# Side-chain substitutions in a minibinder against an Acinetobacter DUF2147 protein

The surface covered by the binder lay on a DUF2147 domain-containing protein from Acinetobacter. It consisted of β-strands and adjoining loops, with aliphatic and aromatic side chains set among polar and charged ones. All structures and binding outcomes described here were computed, not measured.

Target sequence: MKFSFFMLVGFLFTLFITNASADDIVGKWKLINDKTGFYEANVVISKNSDSTFEGKIDEIYHLPNTKNSKDKCTACTGKLNNHSIIGFPLLTQFVVNPKKSDEYINGFIVDPENGKRYKGLIRVATNSRKLTITGYIGTSILGRTQTWIRSKD

Starting design, an 88-residue minibinder: DDEEEAYPRLSADDLIEVRVTYFFNVLDERGSAASSEDLIEEFVAAFRNRLLFYVAQGQITPEEIEQKGERFRELIEDEIERRRRAAQ

A model of the two together, with the target as the first chain:
């Protein structure tokens, strides 16, 4: 029996087993309308096999007595034209900033209300409880930031 | 479970975080034209009014309105000061 061999391999695996969850933004998030403060949707953020991150709308909520919600993105173009709002790829192509592990860059945000596509920046808080998402159009000076709150589950 | 309610689904403490973000979106859009002090007072008053809904739902007590309103103000003022130091 090669006890010393297994002990050496086991020691190395112990070092790797102590790793935490690698991807802070993965999970379910409450999408909040920043102007009203109302919780309008759940978004599920996941990591793709190519190490990019995407966020899809999982559930939408309506104010009482308001019924004219879209169920599809009729203003979108290309593959997103008439895409269902449930399952809509709100966030796409985000990658971890190699210089700042709490930051996700190079991604895009598509607004299902108007079909507009924004460059995106995501930052996750150190406690992983909140994230900020900033969207902007090319050289636009009007960057807009939203805070999303992690959903329990 | 808060996630199963139609509206609102945020705790009062989570609402603080969201409203701080919105304050700075408004401040940044206006630039230096408006007094930040006046905007702070406007936002704090509006936030306290929103907390009345939370009291009515039994999520917080009336006494907590003052505490959470002051916490909201504190977070805004701390971020303004952080930005001022970073600009020096």
């Amino acid at each position: 029996m090669k006890f010393s061999f297994f002990m050496l391999v086991g020691f190395l695996f112990t070092l790797f087993i102590t790793n935490a969850s690698a991807d802070d933004i993965v999970g379910k998030w409450k999408l909040i309308n920043d102007k009203t403060g109302f919780y309008e949707a759940n978004v599920v953020i996941s990591k793709n096999s190519d190490s990019t991150f995407e966020g899809k709308i999982d559930e939408i909520y309506h104010l009482p007595n308001t019924k004219n919600s879209k169920d599809k993105c009729t203003a979108c173009t290309g593959k997103l034209n008439n895409h269902s709002i449930i399952g809509f790829p709100l966030l796409t192509q985000f990658v971890v900033n190699p210089k700042k592990s709490d930051e996700y860059i190079n991604g895009f945000i598509v607004d299902p209300e108007n079909g507009k596509r924004y460059k995106g920046l995501i930052r996750v808080a150190t406690n992983s409880r909140k994230l900020t998402i900033t969207g902007y159009i090319g050289t636009s000076i009007l960057g807009r930031t939203q805070t999303w709150i992690r959903s329990k589950d | 479970d808060d996630e199963e309610e139609a509206y609102p689904r945020l705790s009062a403490d989570d609402l603080i975080e969201v409203r701080v973000t919105y304050f700075f979106n408004v401040l940044d859009e206006r630039g230096s034209a408006a007094s930040s002090e006046d905007l702070i007072e406007e936002f704090v008053a509006a936030f306290r009014n929103r907390l009345l809904f939370y009291v009515a739902q039994g999520q917080i007590t009336p006494e907590e309105i003052e505490q959470k309103g002051e916490r909201f103000r504190e977070l805004i003022e701390d971020e303004i000061e952080r930005r001022r130091r970073a600009a020096q």

In the starting model, the binder's first helix lay across the strands and reached the target loop running from Asp34 to Tyr39. The binder's N-terminal loop touched target Ile32, Phe38, His62 and Leu63, and Arg50 in its second helix hydrogen-bonded to the backbone of target Thr36. Each variant was made from the running best, initially the starting design, and its substitutions were carried forward only where stated.

## The N-terminal loop and the face of the first helix

In the p.Glu3Leu and p.Ala6Met variant, the binder's predicted hold on the target was weaker. Both positions lay in the binder's N-terminal loop, where Glu3 had no lasting contact and Ala6 only grazed target Tyr61. The variant could not be placed reliably on the target, and these sparse contacts did not explain the loss.

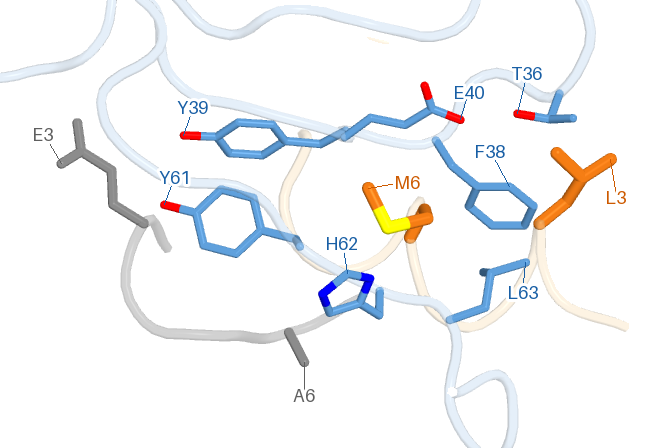
Binder p.Glu3Leu and p.Ala6Met are overlaid on the earlier pose near target Phe38, Tyr39 and Tyr61, with old side chains gray, new ones orange and target residues blue. In every panel, a dashed line is a polar contact in that particular model; the text goes by what most predictions agree on, which may be fewer bonds.

The p.Tyr22Arg variant was set against the running best, and its modelled binding was inferior. Tyr22, in the binder's first helix, had rested against target Asp34 and Lys35. Arginine could in principle pair with the aspartate, but no dependable binding arrangement emerged, suggesting that a flexible cation was a poor replacement for the flat ring.

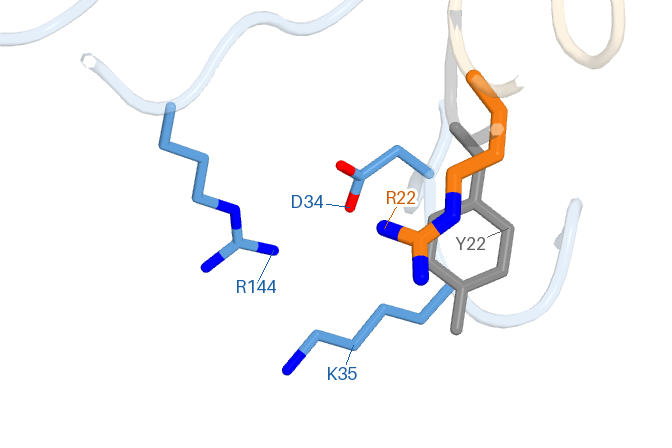
Binder p.Tyr22Arg is shown with target Asp34, Lys35 and Arg144.

When p.Asp2Lys, p.Arg9Leu, p.Leu10Phe and p.Asn25Gln were introduced, the predicted complex was weaker. In the binder's loop, Asp2 and Arg9 had no regular partners, while Leu10 lay against target Ile32. In its first helix, Asn25 had hydrogen-bonded to target Asp34 and the Thr145 backbone and leaned on target Arg144. Larger residues at positions 10 and 25 may have fitted poorly, but the variant's placement was uncertain and no single cause could be assigned.

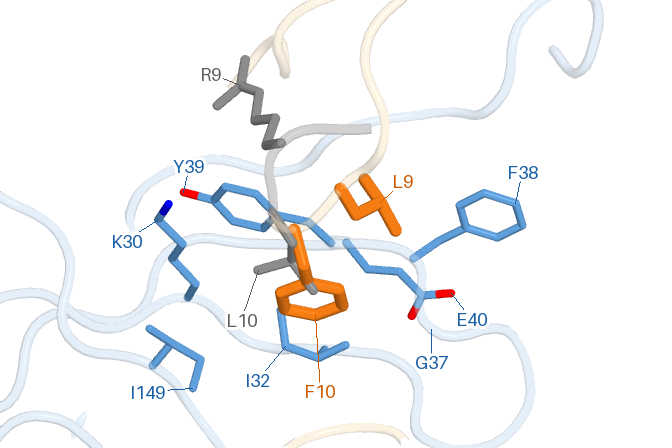
Binder p.Leu10Phe and p.Arg9Leu are overlaid on the earlier pose near target Lys30, Ile32 and Tyr39.

In the variant carrying p.Glu3Asn, p.Arg9Phe, p.Glu17Arg and p.Asn25Glu, the computed hold on the target was weaker. The binder's two loop residues had lacked stable contacts, whereas its helical Glu17 had formed a salt bridge with target Lys130. The new contacts could not be resolved. Repulsion was plausible, since the earlier pose would put binder Arg17 near target Lys130 and binder Glu25 near target Asp34, but neither substitution was tested alone.

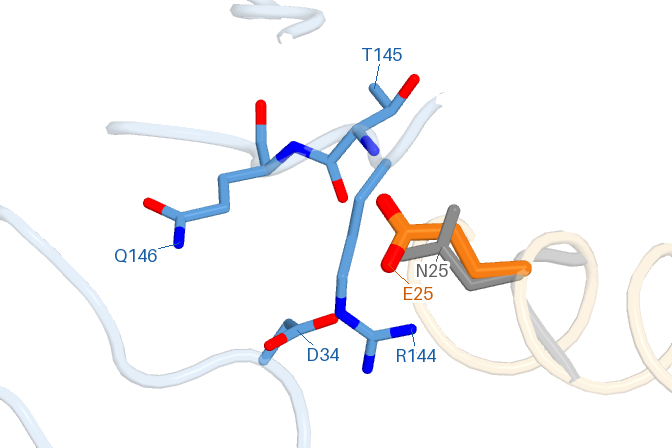
Binder p.Asn25Glu is overlaid on the earlier pose beside target Asp34, Arg144 and Thr145.

## The first helix and the target's loops

Set against the running best, the p.Asp28Gln variant showed superior predicted binding and was carried forward. Asp28, in the binder's first helix, had made no persistent contact. Gln28 hydrogen-bonded to the backbone of target Leu142 and Gly143 and lay against Leu142, probably because glutamine reaches farther and can both donate and accept hydrogen bonds. Elsewhere, binder Glu3 gained contacts with target Pro64 and Asn65, and binder Glu17 added packing against target Lys130.

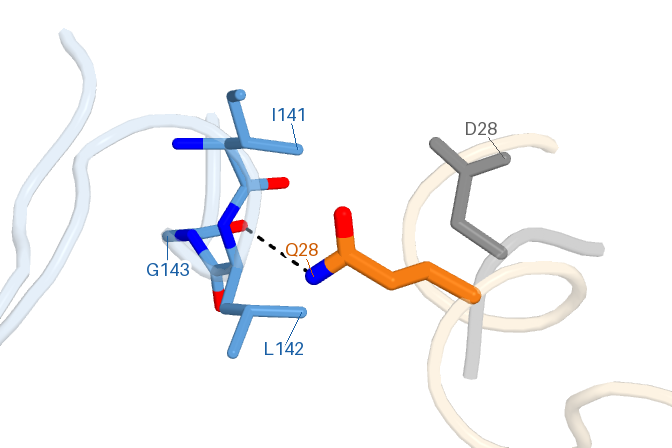
Binder p.Asp28Gln is shown with target Ile141, Leu142 and Gly143.

When p.Ala12Pro, p.Glu17Ser, p.Arg19His and p.Tyr22Arg were introduced, the modelled complex was far weaker. All lay in the binder's first helix. Ala12 had no regular partner, but Glu17 had paired with target Lys130, Arg19 had hydrogen-bonded to the backbone of target Asp34 and Lys35, and Tyr22 had covered those same two residues. No reliable complex was obtained, perhaps because both attachments to that target loop were altered at once.

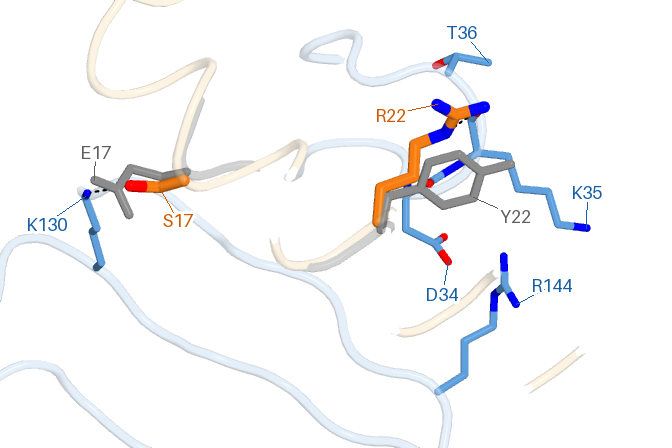
Binder p.Tyr22Arg and p.Glu17Ser are shown with target Asp34, Lys35, Lys130 and Arg144.

In the p.Tyr22Lys variant, the binder's predicted hold was much weaker. Without the ring that had lain against target Asp34 and Lys35, the binder had no well-defined position. Like arginine, lysine lacks an aromatic face and would bring positive charge near target Lys35 and Arg144, and either feature could have contributed.

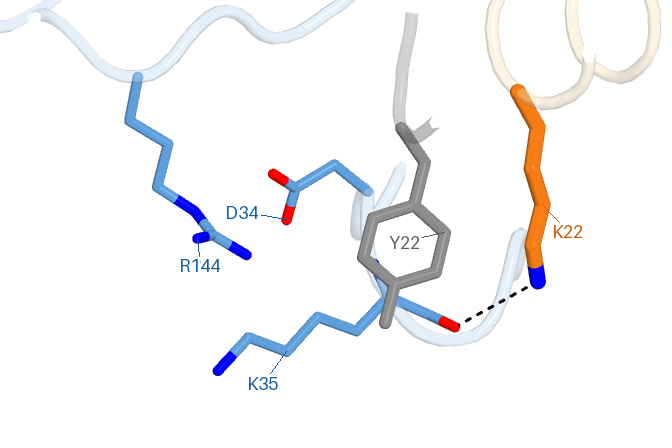
Binder p.Tyr22Lys is shown with target Asp34, Lys35 and Arg144.

## The strands around target Ile32 and Lys130

The p.Leu10Ile variant was compared with the running best, and its computed binding was superior, so the substitution was kept. In the binder's loop, Leu10 had touched target Ile32, whereas Ile10 touched both Ile32 and Tyr39. The β-branched shape apparently suited this hydrophobic patch. The gain came even though binder Glu3 lost its contacts with target Pro64 and Asn65, and binder Tyr7 lost a hydrogen bond to the target Tyr39 backbone.

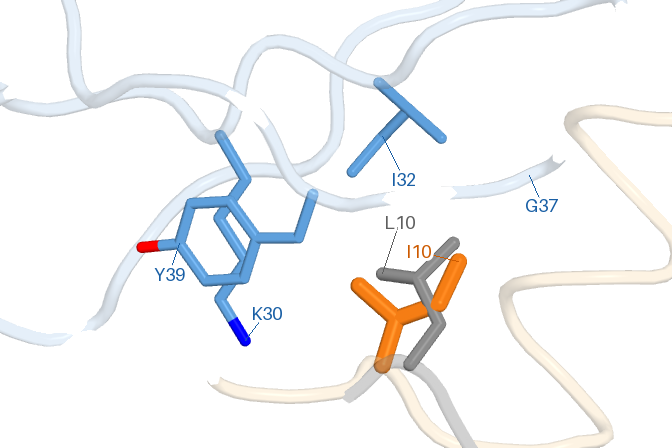
Binder p.Leu10Ile is shown with target Lys30, Ile32, Gly37 and Tyr39.

With p.Glu3Ser, p.Ile10Leu, p.Tyr22Arg and p.Gln28Glu introduced, the complex was predicted to be far weaker. Its geometry was uncertain. Binder Glu3 had been free of stable contacts, but the other substitutions reversed the favorable change beside target Ile32, removed the ring from target Asp34 and Lys35, and replaced the amide bonded to the backbone of target Leu142 and Gly143. A charged glutamate cannot donate hydrogen bonds as glutamine does, although its share of the loss was unknown.

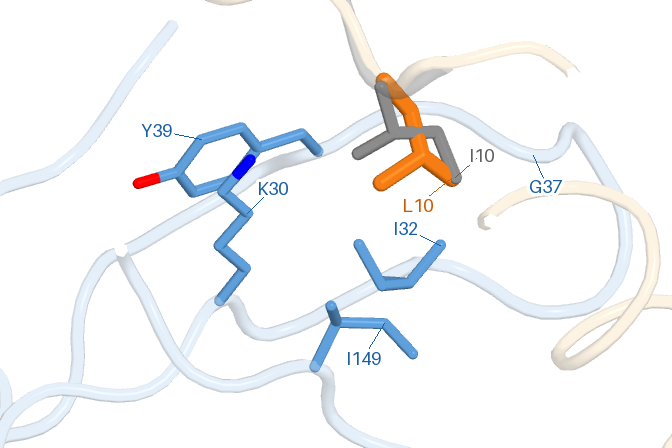
Binder p.Ile10Leu is shown with target Ile32, Tyr39 and Ile149.

In the p.Ala6Gly and p.Glu17Ala variant, the modelled hold on the target was stronger, and both substitutions were retained. Binder Ala6 had only brushed target His62, and Gly6 made no lasting contact. Binder Ala17 gave up the salt bridge to target Lys130 but rested against that residue, while binder Val18 gained contact with target Asp34. The salt bridge therefore appeared dispensable. A small, helix-favoring alanine may have let the helix sit better, though the glycine could also have contributed.

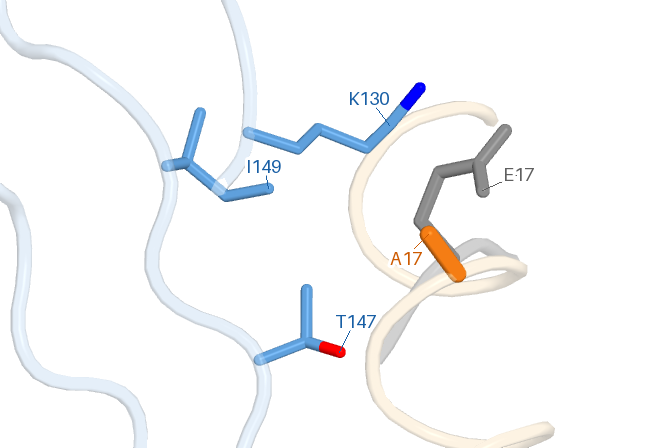
Binder p.Glu17Ala is shown with target Lys130, Thr147 and Ile149.

## The N-terminal loop beside target Lys30 and Tyr39

The variant combining p.Asp2Pro, p.Tyr7Arg, p.Arg9Tyr and p.Ala12Pro was set against the running best, and its predicted binding was superior, so all four were carried forward. Binder Tyr7 had contacted target Phe38, Tyr61, Leu63 and the Tyr39 backbone, and Arg7 kept none of these contacts. Binder Arg9 had only skimmed the surface, whereas Tyr9 hydrogen-bonded through its own backbone to target Lys30. Binder Arg50 also gained a bond to the target Gly37 backbone. Positions 2 and 12 had no regular partners before or after. The prolines may have restricted the chain, but no substitution could be credited individually.

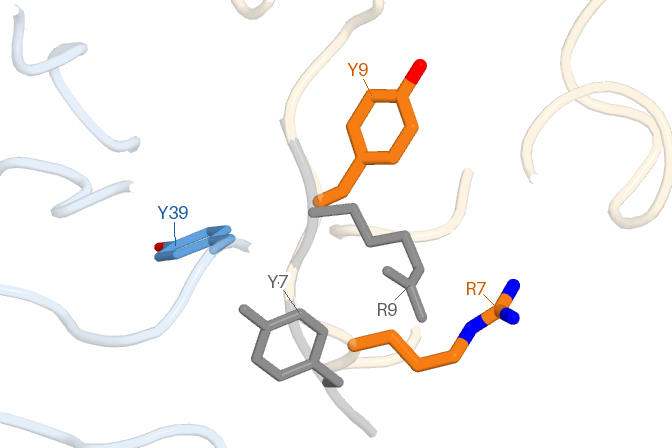
Binder p.Tyr7Arg and p.Arg9Tyr are shown near target Tyr39, with the old binder overlaid on the new pose.

When p.Tyr9Ser was introduced, the computed complex was weaker. Binder Ser9 made only glancing contact with target Lys30 and Tyr39, and the backbone hydrogen bond disappeared. Binder Arg50 shifted from target Gly37 and Phe38 to Thr36, and a salt bridge gained between binder Asp14 and target Arg129 did not compensate. Because serine has the same backbone groups, the tyrosine side chain probably helped to position the loop.

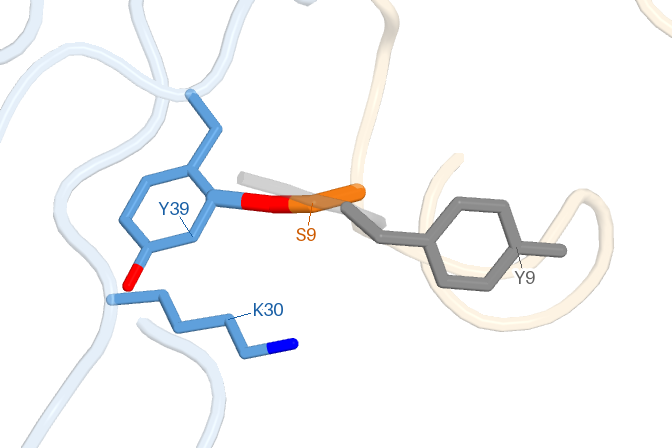
Binder p.Tyr9Ser is shown with target Lys30 and Tyr39.

In the p.Pro8Leu variant, the binder's hold was predicted to be weaker. Binder Pro8 had sat against the rings of target Tyr39 and Tyr61. Leu8 instead touched target Tyr61 and Leu63 and formed a main-chain hydrogen bond with target Tyr39, while binder Tyr9 gained contact with target Phe38. However, Tyr9 lost its bond to target Lys30, and binder Arg50 again exchanged target Gly37 for Thr36. The loop shape imposed by proline may have mattered more than the added contacts.

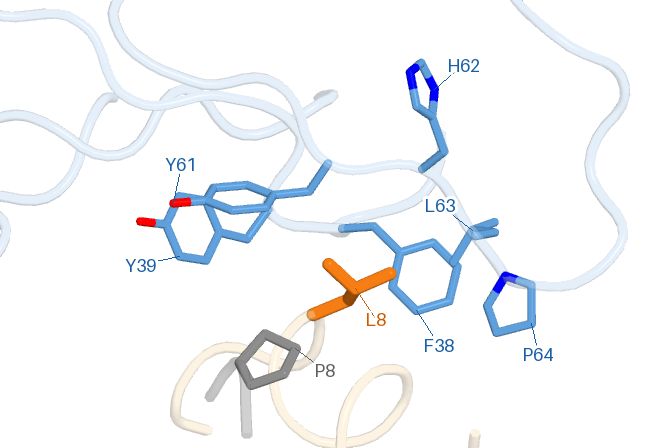
Binder p.Pro8Leu is shown near target Tyr39, Tyr61 and Leu63, with the old binder overlaid on the new pose.

## Target Asp34, Arg144 and the flanks of the site

The p.Arg19Ser and p.Tyr22Arg variant was compared with the running best, and its modelled binding was inferior. Binder Ser19 lost the hydrogen bonds to the backbone of target Asp34 and Lys35. Binder Arg22 took them over and lay against target Asp34 and Gly37, but lacked the tyrosine's packing against target Lys35 and Arg144. Although binder Asn25 gained a bond to target Asp34, binder Leu15 and Val18 lost contact with target Gly37 and Asp34, respectively. One arginine apparently could not do the work of both original residues.

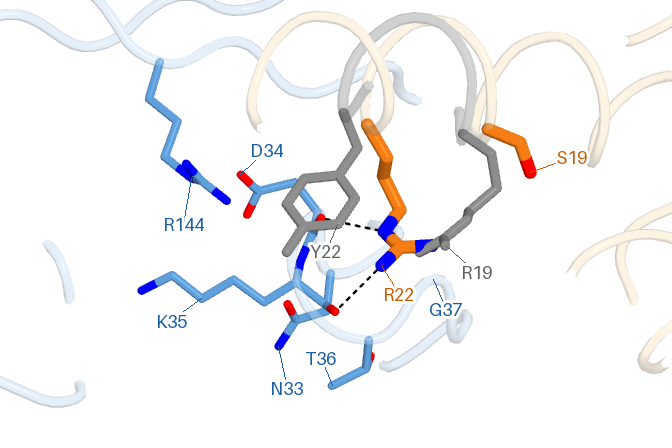
Binder p.Tyr22Arg and p.Arg19Ser are shown with target Asp34, Lys35, Gly37 and Arg144.

When p.Gly6Asn and p.Tyr22Arg were introduced, the predicted complex was far weaker. Binder position 6 had no stable contact in either form. Binder Arg22 stayed against target Asp34 and Lys35 and formed a salt bridge with the aspartate, but it lost contact with target Arg144 and put its charge close to that of Lys35. Given the earlier single substitutions, replacement of Tyr22 was the likelier cause, although an effect of losing the glycine was not excluded.

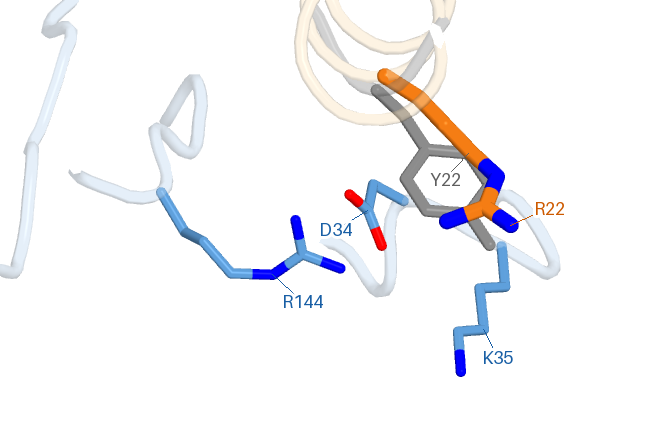
Binder p.Tyr22Arg is shown beside target Asp34, Lys35 and Arg144.

In the variant with p.Pro8Ala, p.Asp14Thr, p.Ala17Ser and p.Glu29Arg, the computed hold on the target was much weaker. Binder Pro8 had contacted target Tyr39 and Tyr61. In the first helix, Asp14 had rested on target Ile149 and Ala17 on target Lys130, while Glu29 had formed a salt bridge with target Arg144. The variant could not be positioned with confidence. A looser loop and a reversed charge facing Arg144 were plausible causes, but they could not be separated from the other changes.

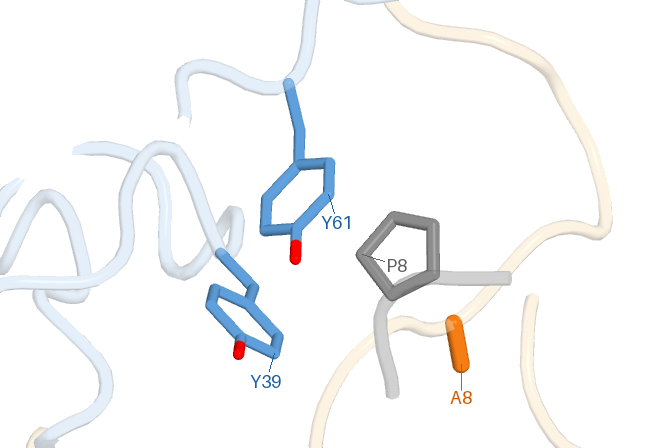
Binder p.Pro8Ala is overlaid on the earlier pose beside target Tyr39 and Tyr61.

## The interface as a whole

The best design overall carried p.Asp2Pro, p.Ala6Gly, p.Tyr7Arg, p.Arg9Tyr, p.Leu10Ile, p.Ala12Pro, p.Glu17Ala and p.Asp28Gln. Its predicted binding was far better than that of the starting design, and its interface was modelled with confidence.

Final sequence: DPEEEGRPYISPDDLIAVRVTYFFNVLQERGSAASSEDLIEEFVAAFRNRLLFYVAQGQITPEEIEQKGERFRELIEDEIERRRRAAQ

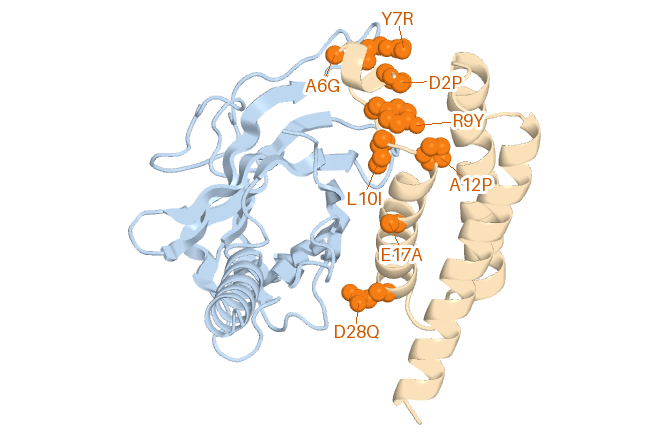
The whole final complex is shown with the target pale blue, the binder pale orange and side chains that differ from the start as orange spheres.

The predictions favored a helix with compact side chains facing the target's strands. Binder Val18 covered target Ile32, Thr147 and Ile149, binder Thr21 hydrogen-bonded to target Thr147, and alanine sufficed at position 17 beside target Lys130. Around these, polar side chains engaged the target backbone: binder Arg19 at Asp34 and Lys35, binder Asn25 at Thr145, binder Gln28 at Leu142 and Gly143, and binder Arg50 at Gly37. Binder Glu29 supplied a negative charge opposite target Arg144.

Single substitutions gave the clearest guidance. In the binder's helix, the predictions favored tyrosine at position 22 against target Asp34, Lys35 and Arg144, and the long, neutral amide of glutamine at 28. In its loop, they favored a rigid proline at 8, an aromatic tyrosine at 9 and a β-branched isoleucine at 10. They consistently disfavored arginine or lysine at 22, even when a salt bridge formed. Replacing binder Arg19 or Asn25, or placing a positive charge at 17 or 29, also appeared unfavorable, although those changes were examined only in combination with others.